User: The target is a GxxExxY protein from unclassified candidate division Zixibacteria, and the binder is a nanobody.

Target sequence: MTIKELQDQIVEAALEVHKNMGLGFPESAYTQALAYELDLRKIEYERKKNIKLSYKGSVAGEYTLEFVVKNSIIVMLKSGESINDTDESKMRGFLKATKLNLGMIMDFGKEVLEIKNVTR

Starting nanobody: EVQLLESGGGLVQPGGSLRLSCAASGFTLSYYYMSWVRQAPGKGPEWVSGIQSGTGITYYADSVKGRFTISRDNSKNTLYLQMNSLRAEDTAVYYCAEAYIINNALRLAYRGQGTLVTVSS

Predicted complex (target, then binder):
């Protein structure tokens, strides 16, 4: 499976979640629904992956990634806030720390599902 | 076979009204967040309106609020768009579809062939 094919599968899962849940829920509800949808589609993922940012052998920070799909794509969810430059910069940091090449930021809180791809 | 068939387009003068229909077959329309999306000549697609699965809560782009009404008839498996107070800038091919935004671009997950609405004096 290519990264493009995996990306498309994640979009399809997110569309199903958005289609069935609608608006007005907290981010955690969309997160749980996306996890369930990925399970139904038999798409492997890791939730709440802890990562450590290193500086000269020291831990400079510790972060938790909500989704890492098939050890390939980091997924970050929002519920109504616009996807902004701070979100993208944060995702780039995560991609650098994990050595992954693609992140997807998804906003479920608007009338149309909005997705932003971020590359390292 | 999943099919969407839009109809009801035509030529109308500014200030006029049209009602678009989208007949769905091969799936139950009320299980999906359905949208109307339009594409004017030489422009990218623009999301117009959506209706949630189940509850039927409706949403509208700012450009059409107060003029357009989306609705669904579950017994006919049909989506509608009532368009009132039409303007020249409403001229477009209208599609029923599931739409999303990726990297600031509108994409269509499903759509029919579209129905042309021309607003011209």
């Amino acid at each position: 499976m290519t990264i493009k094919e995996l990306q498309d599968q994640i979009v399809e899962a997110a569309l199903e979640v958005h289609k069935n849940m609608g608006l007005g829920f907290p981010e955690s509800a969309y997160t749980q629904a996306l996890a369930y949808e990925l399970d139904l589609r038999k798409i492997e993922y890791e939730r709440k992956k802890n990562i450590k940012l290193s500086y000269k052998g020291s831990v400079a920070g510790e972060y938790t990634l909500e989704f890492v799909v098939k050890n390939s794509i980091i997924v970050m969810l929002k519920s109504g806030e616009s996807i902004n430059d701070t979100d993208e910069s944060k995702m780039r940091g995560f991609l650098k720390a994990t050595k992954l090449n693609l992140g997807m930021i998804m906003d479920f809180g608007k009338e149309v599902l909005e997705i932003k791809n971020v590359t390292r | 076979e999943v099919q969407l068939l839009e109809s009801g387009g035509g030529l109308v003068q500014p200030g006029g009204s049209l009602r678009l229909s989208c007949a769905a077959s091969g799936f139950t329309l009320s299980y999906y967040y359905m949208s109307w999306v339009r594409q004017a000549p030489g422009k990218g697609p623009e999301w117009v309106s959506g209706i949630q699965s189940g509850t039927g809560i409706t949403y509208y782009a700012d450009s059409v609020k107060g003029r357009f009404t989306i609705s669904r008839d579950n017994s006919k498996n049909t989506l509608y768009l009532q368009m009132n107070s039409l303007r020249a800038e409403d001229t477009a091919v209208y599609y029923c579809a599931e739409a999303y935004i990726i990297n600031n671009a509108l994409r269509l997950a499903y759509r029919g062939q579209g129905t042309l609405v021309t607003v011209s004096s």

Where do they meet?

Model: The site includes a target helix carrying L15 and K19, a strand from E114 to N117, and loop residues such as L23 and E111. Numbering runs sequentially along each chain, not by an antibody scheme. All structures and effects on binding here are computed, and none has been tested experimentally.

User: The first trial changes the nanobody's Q to L at position 52 and I to L at position 101. Q52 in CDR2 grazes target G22 and L23. I101 in CDR3 rests on V112 and E114, with backbone hydrogen bonds to L113 and I115. What happens?

Model: The pair is predicted to be very damaging, with no reliable bound arrangement. Neither mutation can be blamed individually. The starting design remains the template, the best so far, on which each trial is built and judged.

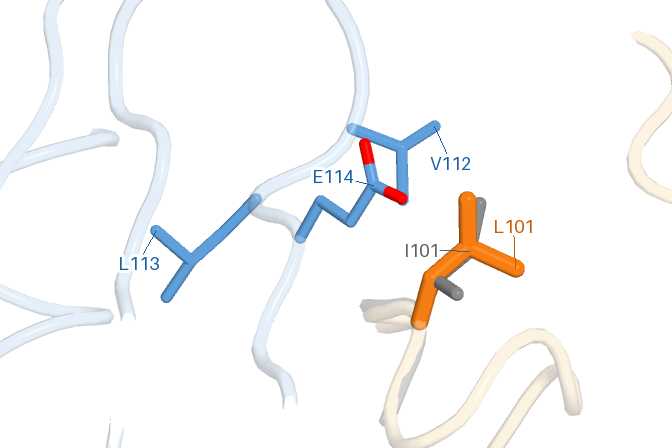
I to L at position 101, with the old side chain gray, the new one orange, and target V112, L113 and E114 blue. These views use one predicted model apiece and draw its polar contacts as dashes; the description keeps to bonds found in a majority of the models.

User: What about Y to R at position 100? This CDR3 tyrosine contacts target V11, L15 and L113.

Model: It brings a large predicted loss, and no convincing complex forms. That hydrophobic patch probably cannot accommodate a charge.

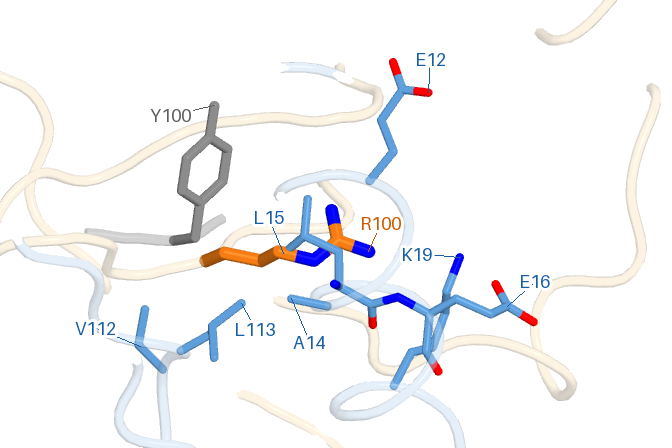
Y to R at position 100, overlaid on the earlier pose near target L15, K19 and L113.

User: In CDR3, E98 forms a salt bridge with target K19, and A109 brushes L15. How about E to K at position 98 with A to D at position 109?

Model: Together they are predicted to be severely damaging, leaving the binder's placement uncertain. K98 may repel K19, and D109 puts charge near a leucine, but this trial cannot separate the effects.

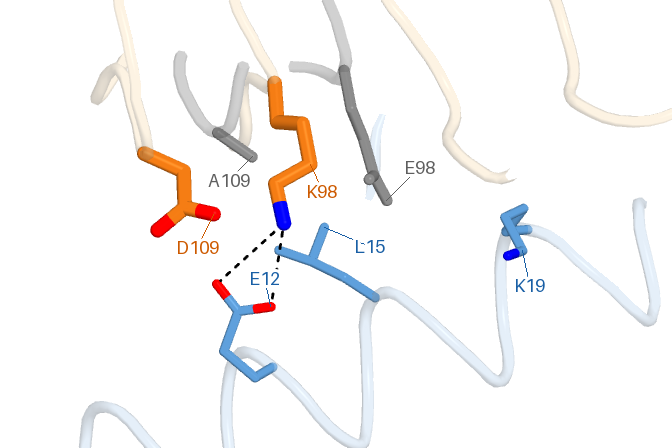
E to K at position 98 and A to D at position 109, with target E12, L15 and K19.

User: And I to L at position 102, where CDR3 lies against target I115?

Model: That is a large predicted gain, and L102 enters the template. Leucine still contacts I115. Elsewhere, binder Y33 gains a backbone hydrogen bond with target K19, while binder N103 loses its packing against N117. Leucine's different branching may let the nanobody settle better, though the contacts do not clearly explain so large an effect.

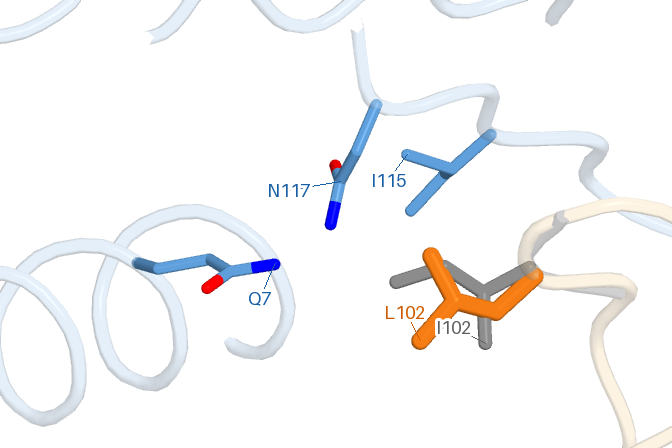
I to L at position 102, with target Q7, I115 and N117.

User: N104 in CDR3 only skims target E114 and K116. What does N to F at position 104 do?

Model: It is predicted to be damaging, so N104 stays. The ring does lean on K116, but these charged surroundings probably suit a small polar residue better.

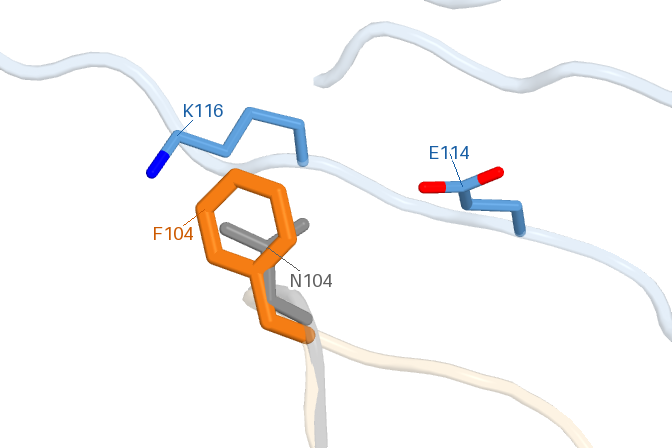
N to F at position 104, with target E114 and K116.

User: How does Y to D at position 59 fare? Y59 in CDR2 sits against target L23 and E111.

Model: The predicted loss is large. D59 makes no lasting contact. Binder Y33 picks up target V112 but loses its H18 contact and its hydrogen bonds to K19 and E111. Aspartate is probably too short to cover L23 and may be repelled by E111.

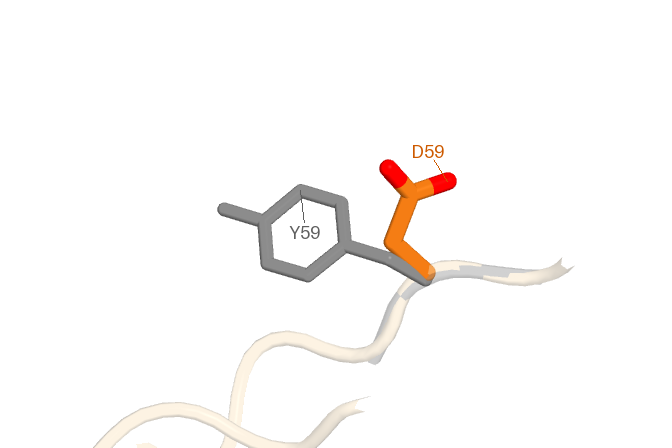
Y to D at position 59, with the old binder overlaid on the new pose and no target residue close enough to draw.

User: What of L to Q at position 102, where leucine touches target I115?

Model: This is a predicted loss, and the template keeps L102. Glutamine retains the I115 contact and adds a hydrogen bond to target N117, which apparently does not compensate for giving up a nonpolar side chain.

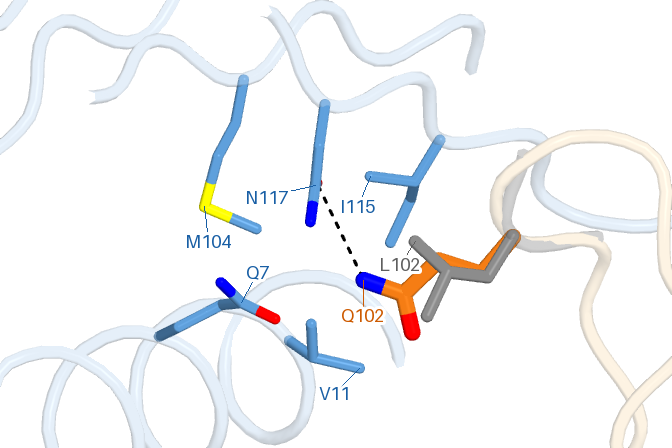
L to Q at position 102, with target V11, M104, I115 and N117.

User: Y33 in CDR1 contacts target H18, K19 and E111, hydrogen bonding to the backbones of the latter two. What follows from Y to K at position 33?

Model: It is predicted to be highly damaging. Lysine still reaches H18 and K19 and bonds to E111, but the E111 packing and K19 backbone bond disappear, as does binder Q52's contact with G22. A flexible chain probably fills this space less well than a ring.

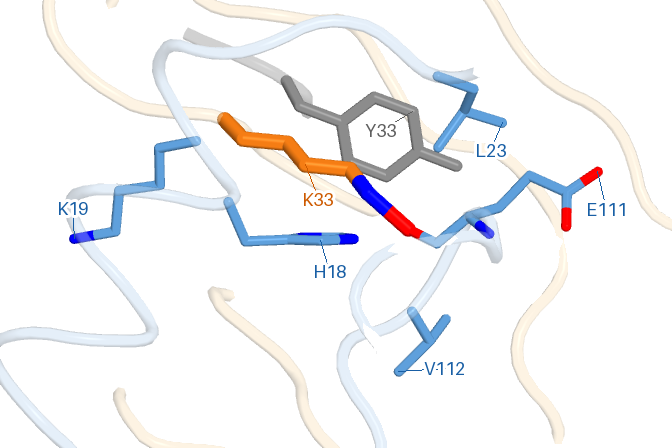
Y to K at position 33, with target H18, K19, L23 and E111.

User: Consider G to D at position 56 with T to A at position 58. Neither CDR2 residue consistently touches the target.

Model: The pair is predicted to be advantageous, and both mutations join the template. The new residues make no stable target contact either, so the contacts do not explain the gain, and neither can be credited alone.

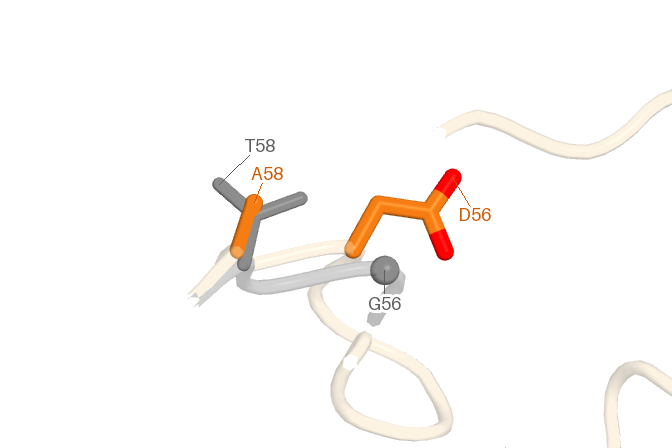
G to D at position 56 and T to A at position 58, with no target residue near enough to show.

User: What about Y to K at position 32? This CDR1 tyrosine rests against target K19 and N20.

Model: A loss is predicted. K32 forms a salt bridge with target E16 and still touches K19, but gives up N20. Placing its positive charge close to K19 may outweigh the new attraction.

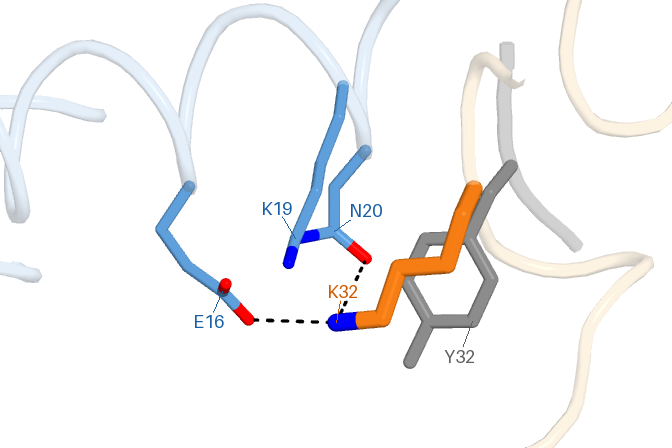
Y to K at position 32, with target E16, K19 and N20.

User: And I to K at position 57, a CDR2 residue without persistent target contact?

Model: It is predicted to be tolerated, with essentially no change, so the template retains I57. Binder Y33 gains contact with target L23, but K57 itself engages nothing steadily, which probably explains the indifference.

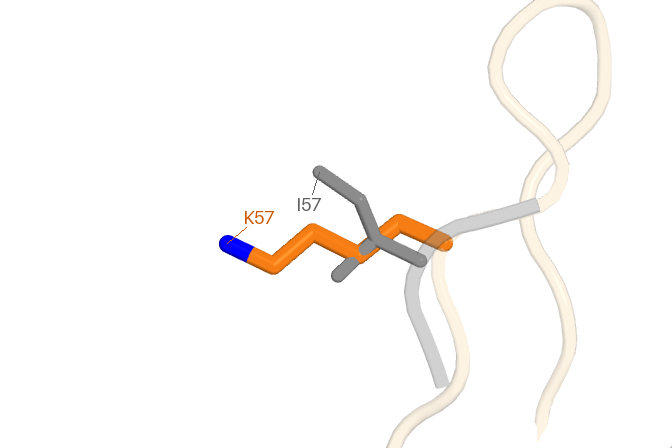
I to K at position 57, with no target residue within drawing range.

User: How about Y to I at position 100, replacing the ring that meets target V11, L15 and L113?

Model: This is a predicted gain, and I100 is carried forward. It keeps L15 and L113 and trades V11 for I115. Binder Y33, N103 and A109 also gain packing against target L23, N117 and L15, respectively. A compact hydrophobic residue may let the surfaces sit closer while matching the patch in a way arginine cannot.

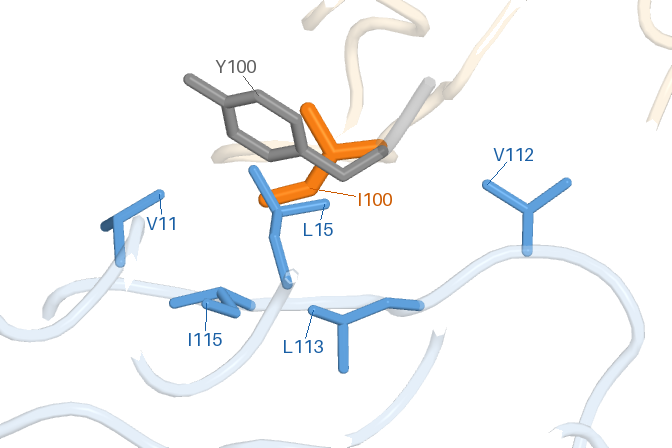
Y to I at position 100, with target V11, L15, L113 and I115.

User: What does E to K at position 98 do alone? In this template, E98 lies against target L15 and K19 and forms a salt bridge with the latter.

Model: It is predicted to be very damaging, and no dependable pose emerges. The charge reversal is enough without any mutation at position 109, probably because attraction to K19 becomes repulsion.

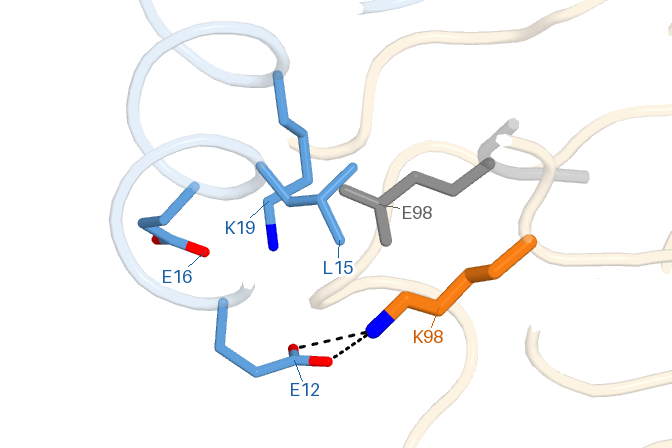
E to K at position 98, with target E12, L15, E16 and K19.

User: Binder Q52 now touches target G22 and hydrogen bonds to the backbones of M21 and L23. What happens with Q to F at position 52?

Model: A large loss is predicted. Phenylalanine contacts H18, K19, G22 and L23, but its side chain cannot make those hydrogen bonds. Binder Y33 also loses H18, G22 and its backbone bond with K19, suggesting that the new ring crowds its neighbor.

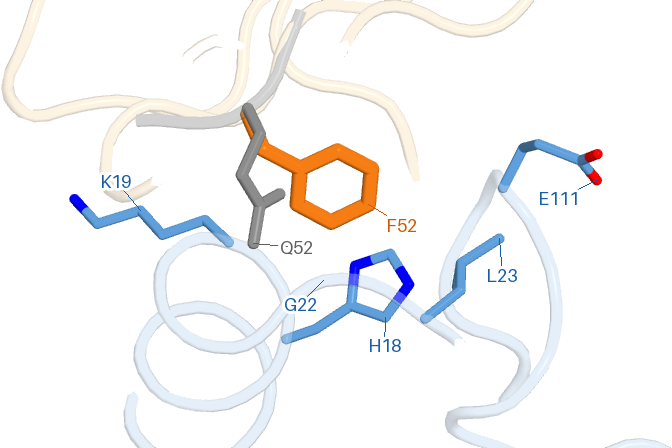
Q to F at position 52, with the old binder overlaid on the new pose beside target H18, K19, G22 and L23.

User: What about Y to F at position 32 with Y to R at position 33? Y32 touches target K19 and N20. Y33 contacts H18, G22, L23 and E111 and bonds to the K19 and E111 backbones.

Model: The combination is predicted to be strongly damaging. F32 keeps only K19, while R33 loses G22, L23 and the E111 hydrogen bond. Binder Q52 loses its hydrogen bonds, and A109 its L15 contact. The lysine result at position 33 makes removal of that ring a plausible cause, but F32 may contribute.

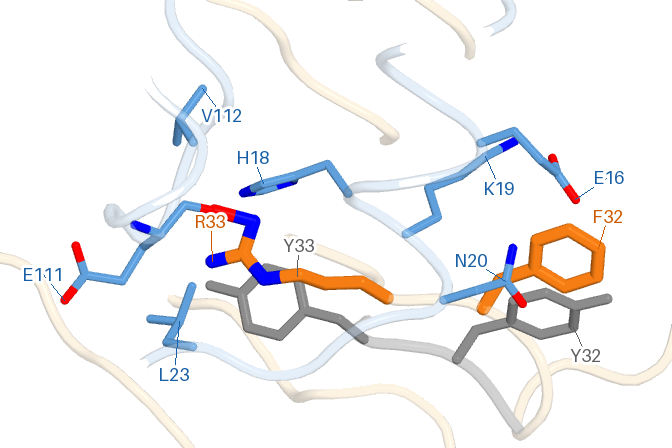
Y to F at position 32 and Y to R at position 33, with target H18, K19, N20, L23 and E111.

User: Which design is best overall?

Model: It combines I to L at position 102, G to D at position 56, T to A at position 58 and Y to I at position 100. Its interface is confidently modeled, with a large predicted gain over the start.

Final sequence: EVQLLESGGGLVQPGGSLRLSCAASGFTLSYYYMSWVRQAPGKGPEWVSGIQSGTDIAYYADSVKGRFTISRDNSKNTLYLQMNSLRAEDTAVYYCAEAIILNNALRLAYRGQGTLVTVSS

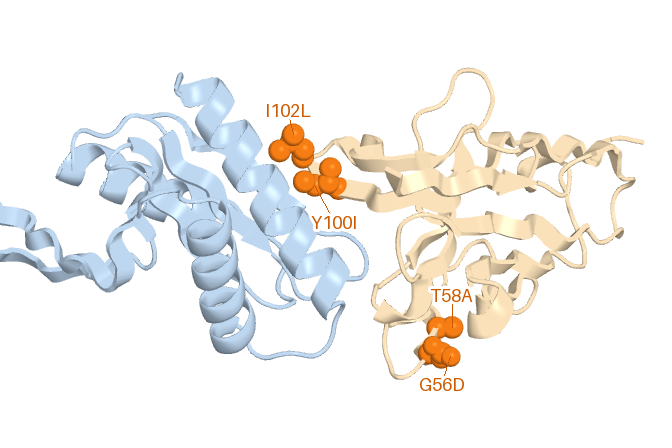
The whole final complex, with the target pale blue, the binder pale orange, and side chains that differ from the start as orange spheres.

User: What does this target want from a binder?

Model: The predictions favor a CDR3 that pairs with the target backbone at L113 and I115 through binder I101 and N103. Alongside it, they favor nonpolar side chains of suitable shape: I100 against target L15, L113 and I115, and L102 against I115. Acidic E98 complements target K19.

Around the helix end and neighboring loops, they favor binder tyrosines at 32, 33 and 59, with Q52 hydrogen bonding to the target backbone. Framework W47 covers target E111 and V112, though no trial varies it. D56 and A58 are favored as a pair, for unclear reasons.

The predictions argue against positive charge near target K19, charged or polar replacements at binder positions 100 and 102, aspartate at 59, and phenylalanine at 52 or 104, even where a replacement adds a new contact.